# Shaping an antibody against a GntR family protein

Our target is a regulatory GntR family protein from Ureibacillus xyleni.

Target sequence: MLKRKISRDTVHEHLIQKIYEQEYVPGDRIIETQISKFLSISQGSVREALRELEQAGIVEYIPFKGVFLKKLNEDDLAIMYAIRAEIKGLAMSFPWTT

The site combines a largely helical surface, rich in arginine and glutamate, with neighbouring strands and a loop that carry aromatic side chains. Our binder is an antibody Fv.

Starting sequences: VH: QVQLKESGPGLVAPSQSLSITCTVSGFSLTSYIVNWVRQPPGKGLEWLGMILSDGDTHYNSALKSRLSISKDNSKSQVFLKMNSLHTDDTARYYCARALLGVMDYWGQGTTLTVSS VL: DIQMTQSPASLSASVGETVTITCRASGNIGNELAWYQQKQGKSPQLLVYYADVLADGVPSRFSGSGSGTQYSLKINSLQPEDFGSYYCQHSYTSPITFGGGTKLEIK

We mark heavy-chain residues H: and light-chain residues L:, numbering sequentially along each chain; target residues have no prefix. At the outset, CDR-H3 lies against the helix around R51, CDR-L2 reaches Q43 through E48, and both chains meet the loop at P63 and F64.

Every structure and binding change here is a computational prediction, not an observation. Each candidate is built on, and compared with, the best design so far, which we call the template.

## 1. H:L100E, H:D104E and L:D56Q

We begin with H:L100E, H:D104E and L:D56Q, and predicted affinity falls sharply. In the template, H:L100 nestles among R47, L50, R51 and Y61, while H:D104 and L:D56 form salt bridges with R51 and R4. The candidate cannot be placed reliably. Burying a charge where leucine sat may be costly, but disturbing either salt bridge could also contribute.

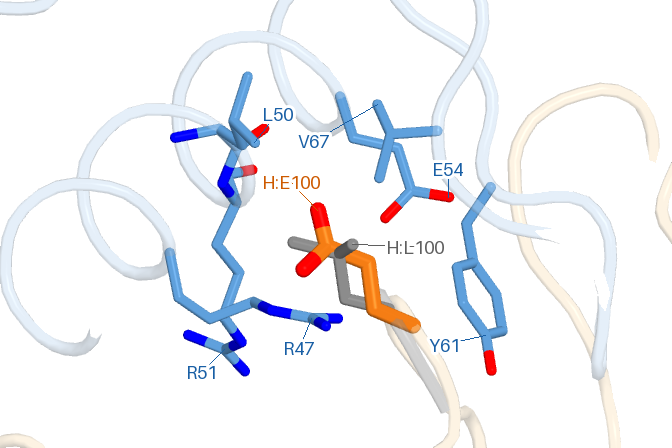
H:L100E overlaid on the template's pose, with the old side chain gray, the new one orange, and target residues including R47, L50, R51 and Y61 blue. Throughout, dashed lines are the polar contacts of just the one model drawn; some don't hold up in repeat predictions, and the text doesn't count them.

## 2. H:L99I and L:Y50L

Pairing H:L99I with L:Y50L is predicted to diminish binding. H:L99 rests against R51, E54 and Q55, and L:Y50 covers Q43, G44 and R47, hydrogen bonding to Q43. The new contacts are uncertain, but isoleucine branches closer to the backbone, and leucine lacks tyrosine's ring and hydroxyl. Either could spoil the fit.

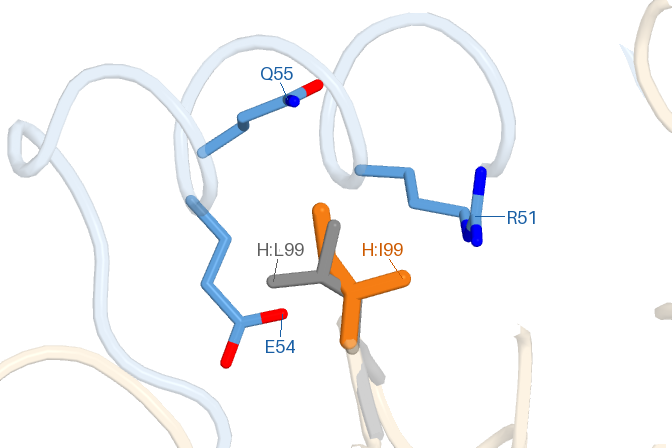
H:L99I overlaid on the template's pose, beside R51, E54 and Q55.

## 3. H:L100V and L:Y92K

With H:L100V and L:Y92K, the antibody is far less likely to bind, by the model. No dependable structure emerges. Valine may be too short to fill leucine's place between the helix and Y61. L:Y92 only grazes F64, though we cannot exclude a cost from adding charge there.

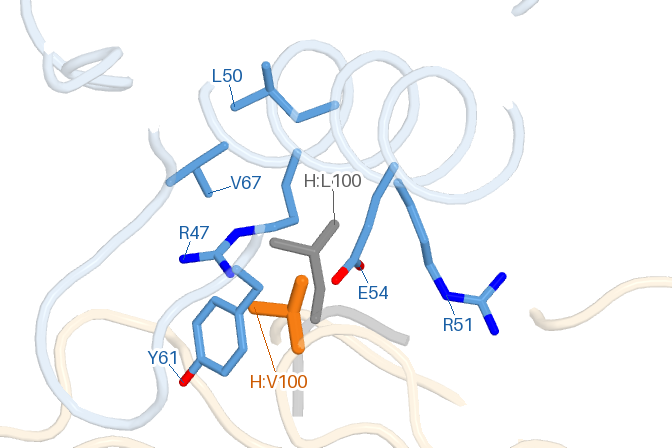
H:L100V on the template's pose, among R47, L50, R51 and Y61.

## 4. H:L99Q and L:S94I

Next, H:L99Q and L:S94I are predicted to destabilize the complex greatly, leaving its geometry unclear. Glutamine puts a polar amide where leucine lay along the helix, and isoleucine enlarges a small CDR-L3 residue touching F64. Lost hydrophobic contact and crowding are both plausible.

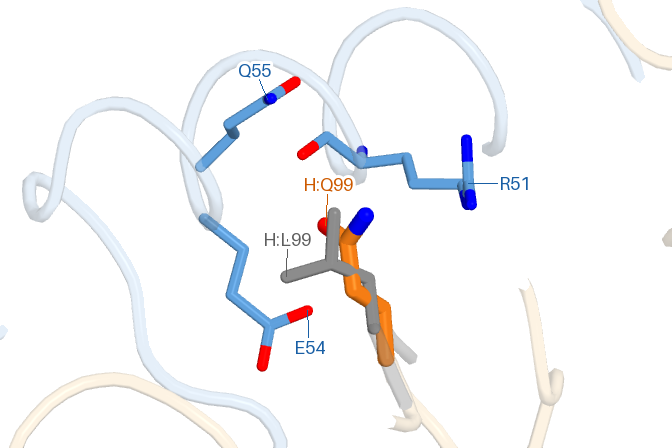
H:L99Q on the template's pose, with R51, E54 and Q55.

## 5. H:L100Q and L:I96L

For H:L100Q with L:I96L, predicted affinity falls steeply. Again we have no trustworthy arrangement to inspect. L:I96L reshapes a side chain touching F64, while glutamine brings polarity close to L50 and Y61. Taken with glutamate and valine, this suggests that H:100 needs hydrophobic bulk, although none of those substitutions comes alone.

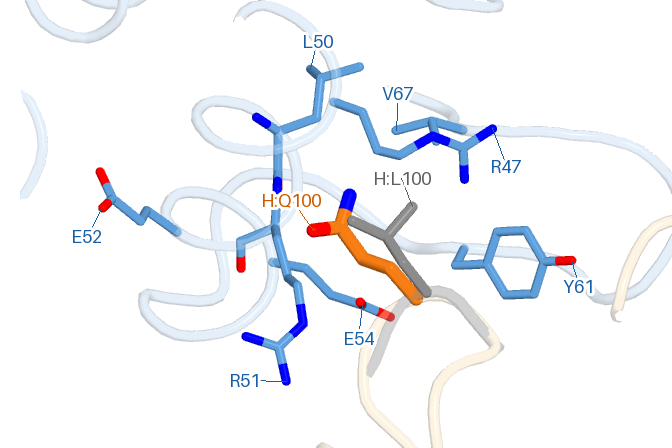
H:L100Q superimposed on the template's pose, near R47, L50, R51 and Y61.

## 6. H:G101N and H:V102S

Now take H:G101N and H:V102S, which together are predicted to boost binding. The original glycine hardly reaches Y61, and the valine has no lasting target contact. H:N101 now leans on Y61 and hydrogen bonds to R47, while H:S102 hydrogen bonds to R51.

Nearby, H:L99 gains a backbone hydrogen bond to R51, H:L100 settles against E54, and H:H58 meets P63. Small polar groups appear to suit these arginines, which are good hydrogen-bond donors. This candidate becomes the template.

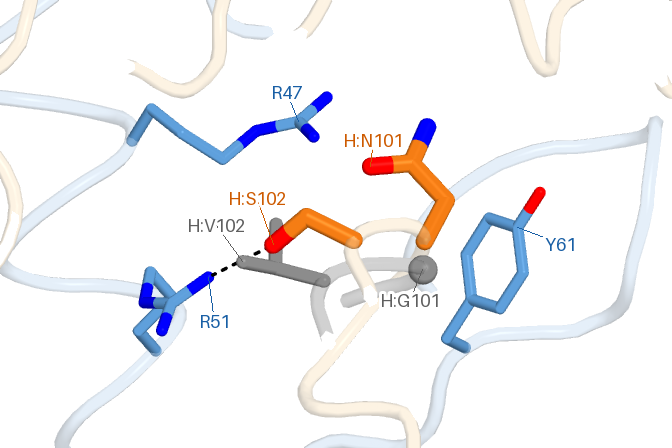
H:G101N and H:V102S with R47, R51 and Y61.

## 7. L:E32D and L:V53I

The substitutions L:E32D and L:V53I are predicted to impair binding. In CDR-L1, L:E32 forms a salt bridge with R47 despite lying near the target's own E32. Aspartate, one carbon shorter, holds no steady contact. L:I53 touches G44 and E48, just as valine does.

L:Y49 gains a hydrogen bond to R51, but H:L99 loses its own, H:L100 leaves R47 and H:H58 leaves P63. The acid's shorter reach is a reasonable suspect.

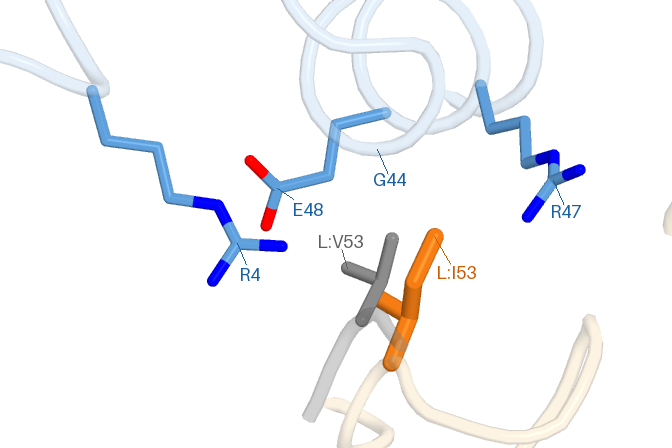
L:V53I with R4, G44, R47 and E48.

## 8. H:L52E, H:L100F and L:I96V

Combine H:L52E, H:L100F and L:I96V, and predicted affinity falls a long way. All three keep their neighbours: H:E52 touches P63, H:F100 the helix and Y61, and L:V96 F64. Yet the hydrogen bonds from H:100 to E54, H:L99 to R51 and H:N101 to R47 disappear, as does the H:H58 contact with P63. A carboxylate against nonpolar proline may be unfavorable, but we cannot separate the three effects.

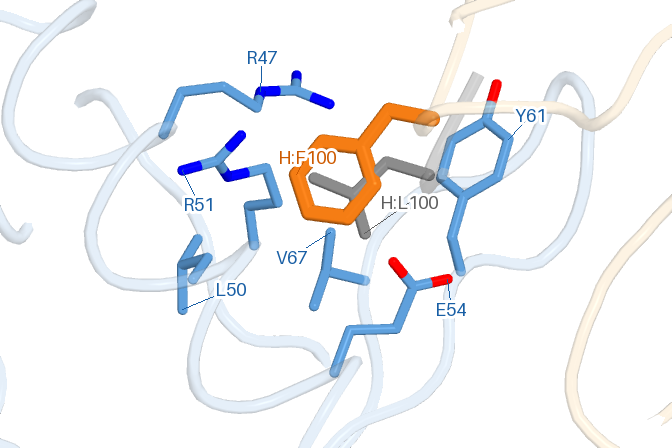
H:L100F among R47, L50, R51, E54, Y61 and V67.

## 9. H:N101D and L:Y50V

A candidate carrying H:N101D and L:Y50V is less likely to bind, by the model. H:D101 makes a salt bridge with R47 but gives up Y61. L:V50 retains only R47, losing Q43 and G44. Both H:L99 and H:S102 also lose their hydrogen bonds to R51. The new charge pair apparently cannot repay these losses.

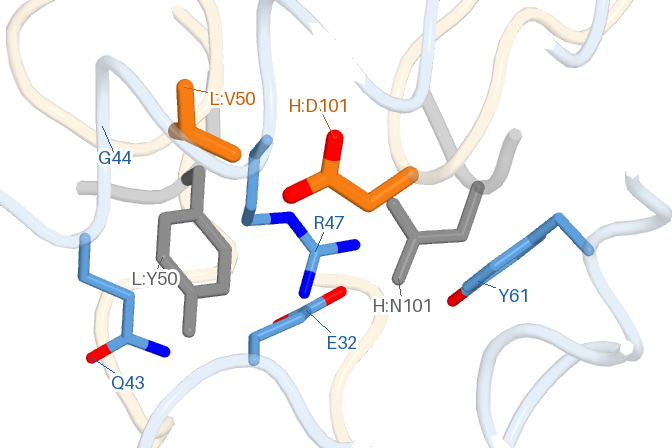
L:Y50V and H:N101D with Q43, G44, R47 and Y61.

## 10. L:Y50V and L:V53T

Within CDR-L2, L:Y50V plus L:V53T is predicted to destabilize the complex. L:V50 touches Q43 and R47 but lacks tyrosine's hydrogen bond and its contact with G44. L:T53 keeps G44 and loses E48. The same two hydrogen bonds to R51 vanish again, hinting that the tyrosine helps seat the wider interface.

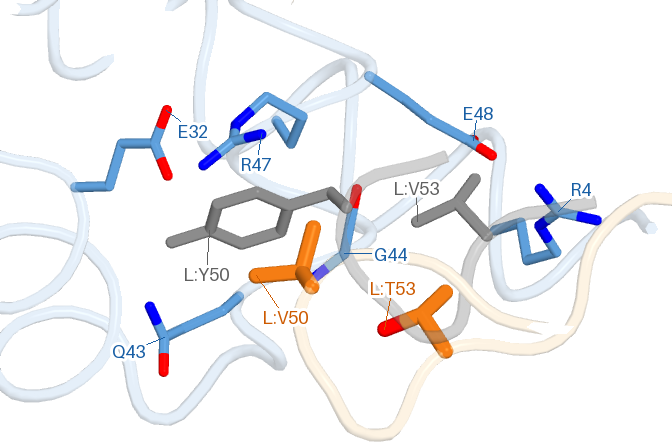
L:Y50V and L:V53T with Q43, G44, R47 and E48.

## 11. L:Y49E and L:S94G

Introducing L:Y49E and L:S94G is predicted to impair binding severely. The framework residue L:Y49 lies against R47 and R51, and L:S94 against F64. Glutamate complements arginine's charge but offers no broad ring to lie on, and glycine removes a side chain altogether. With no reliable complex, these explanations remain tentative.

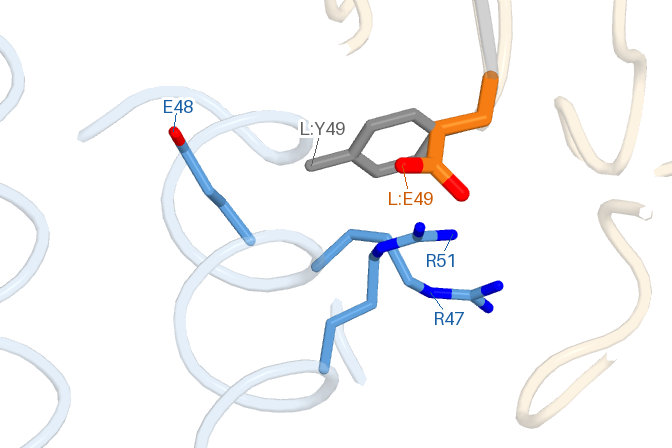
L:Y49E overlaid on the template's pose, beside R47, E48 and R51.

## 12. H:S53P, L:Y92M and L:I96V

With H:S53P, L:Y92M and L:I96V, predicted affinity rises. The contacts do not tell us why: H:53 still has no steady partner on the target, L:92 still skims F64, and L:96 still rests against it. Proline might stiffen CDR-H2, but that is conjecture. All three substitutions enter the template.

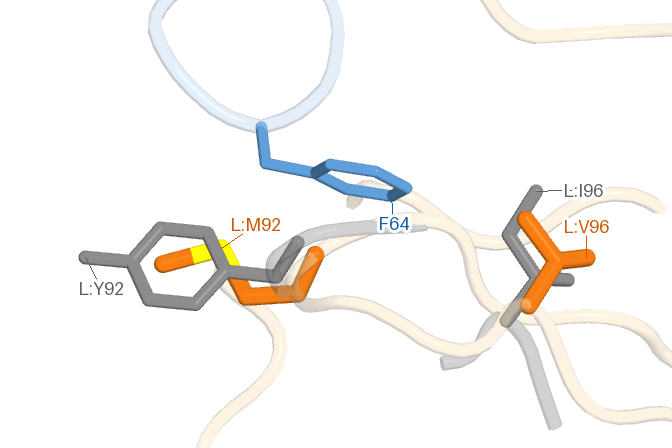
L:I96V and L:Y92M beside F64.

## 13. H:L99R and L:Y50R

Together, H:L99R and L:Y50R make the antibody much less likely to bind, by the model. The template's leucine touches R51 and its tyrosine touches R47, so each substitution brings positive charge toward a target arginine. Repulsion is a natural inference, though the candidate's placement is unresolved.

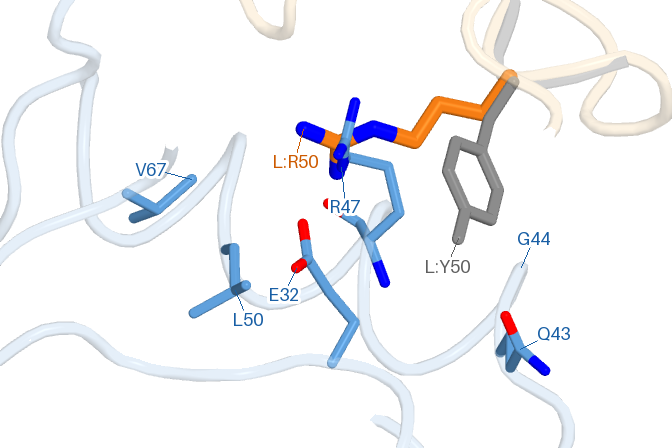
L:Y50R on the template's pose, near Q43, G44 and R47.

## 14. H:A98M and H:L100F

Back in CDR-H3, H:A98M and H:L100F are predicted to improve binding. By now the template's H:L100 also reaches V67. Phenylalanine keeps R47, L50, R51, Y61, V67 and the backbone hydrogen bond to E54, though it no longer packs against E54. H:98 has no persistent target contact before or after.

The predicted gain comes despite H:H58 leaving P63, and L:E32 and L:D56 approaching the like charges of E32 and E48. The ring may fill the space better, or methionine may support the loop. Since phenylalanine also appears in candidate 8, its accompanying substitutions seem to matter. We carry both changes forward.

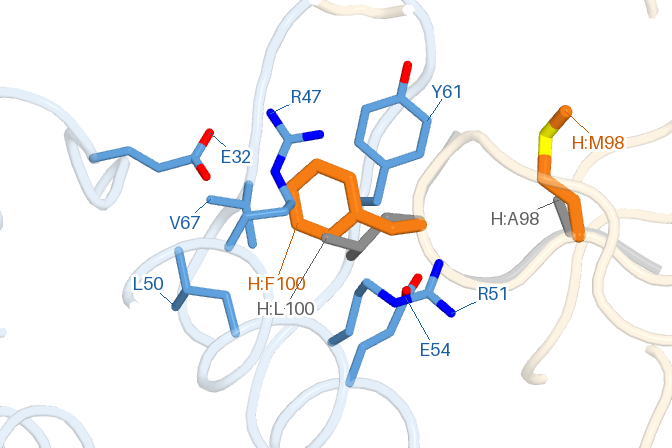
H:L100F and H:A98M with R47, L50, R51, E54, Y61 and V67.

## 15. H:F100L and L:Y50T

The reversal H:F100L, joined by L:Y50T, is predicted to diminish binding greatly. Leucine keeps most of the ring's contacts but misses V67. Threonine holds only R47, and although L:N31 picks up a hydrogen bond to Q43, H:L99 slips away from E54. Leucine serves in earlier templates, so losing the tyrosine plausibly explains much of the drop.

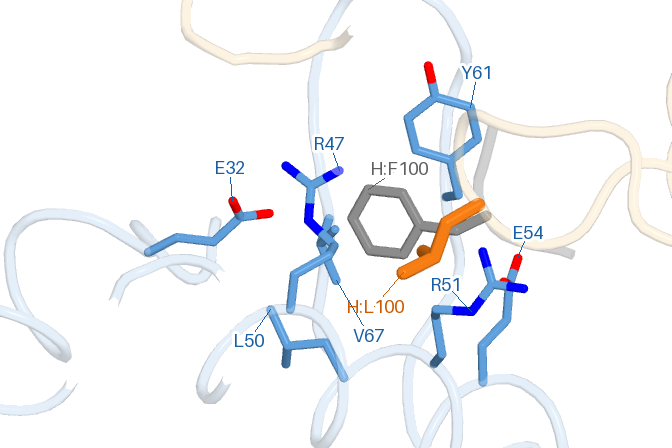
H:F100L among R47, L50, R51, E54, Y61 and V67.

## 16. H:N101Y and L:T93K

On making H:N101Y and L:T93K, we see predicted affinity fall sharply. In this template H:N101 sits against Y61, while L:T93 merely brushes F64. The model offers no convincing new pose. Tyrosine may be too large for the space, although the added lysine could share responsibility.

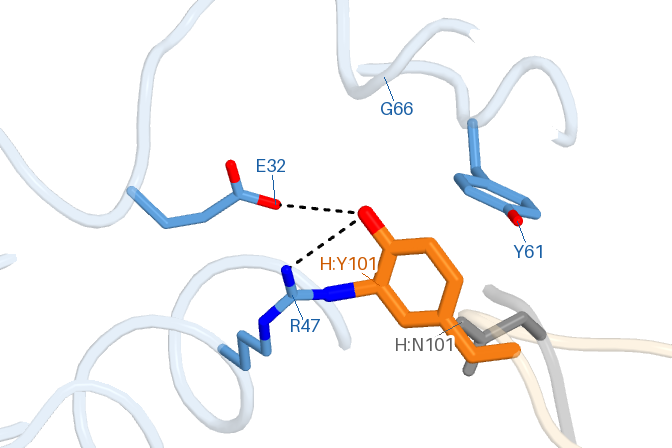
H:N101Y overlaid on the template's pose, with the target's E32, R47, Y61 and G66.

## What this target wants

Candidate 14 is our best design, with predicted binding far better than at the start. It carries H:S53P, H:A98M, H:L100F, H:G101N, H:V102S, L:Y92M and L:I96V.

Final sequences: VH: QVQLKESGPGLVAPSQSLSITCTVSGFSLTSYIVNWVRQPPGKGLEWLGMILPDGDTHYNSALKSRLSISKDNSKSQVFLKMNSLHTDDTARYYCARMLFNSMDYWGQGTTLTVSS VL: DIQMTQSPASLSASVGETVTITCRASGNIGNELAWYQQKQGKSPQLLVYYADVLADGVPSRFSGSGSGTQYSLKINSLQPEDFGSYYCQHSMTSPVTFGGGTKLEIK

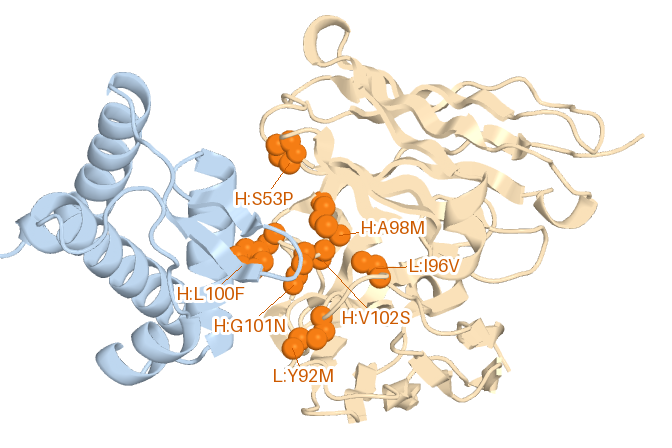
The final complex, with the target pale blue, the binder pale orange, and side chains that differ from the start as orange spheres.

Because the substitutions come in groups, our lessons about single positions are inferences. The predictions favor a hydrophobic centre: leucine at H:99 along the helix, and a large nonpolar side chain at H:100 reaching L50, Y61 and V67, best of all phenylalanine accompanied by H:M98. Beside it they favor small, neutral polar residues, with H:N101 against Y61 and H:S102 hydrogen bonding to R51.

On the light chain, they favor tyrosines at L:49 and L:50 to cover the arginines and engage Q43, and a glutamate at L:32 long enough to reach R47. Around the target's loop, the best design keeps nonpolar H:I33, H:M50 and H:L52 on P63, with H:H58, L:S94 and L:V96 on F64.

The predictions argue against charged or polar groups in the hydrophobic centre, a bulky residue at H:101, smaller replacements for the two tyrosines, and positive charge facing R47 or R51. Even added acids bring no predicted gain in the combinations tried, so this arginine-rich site seems best met with close packing and well-placed hydrogen bonds.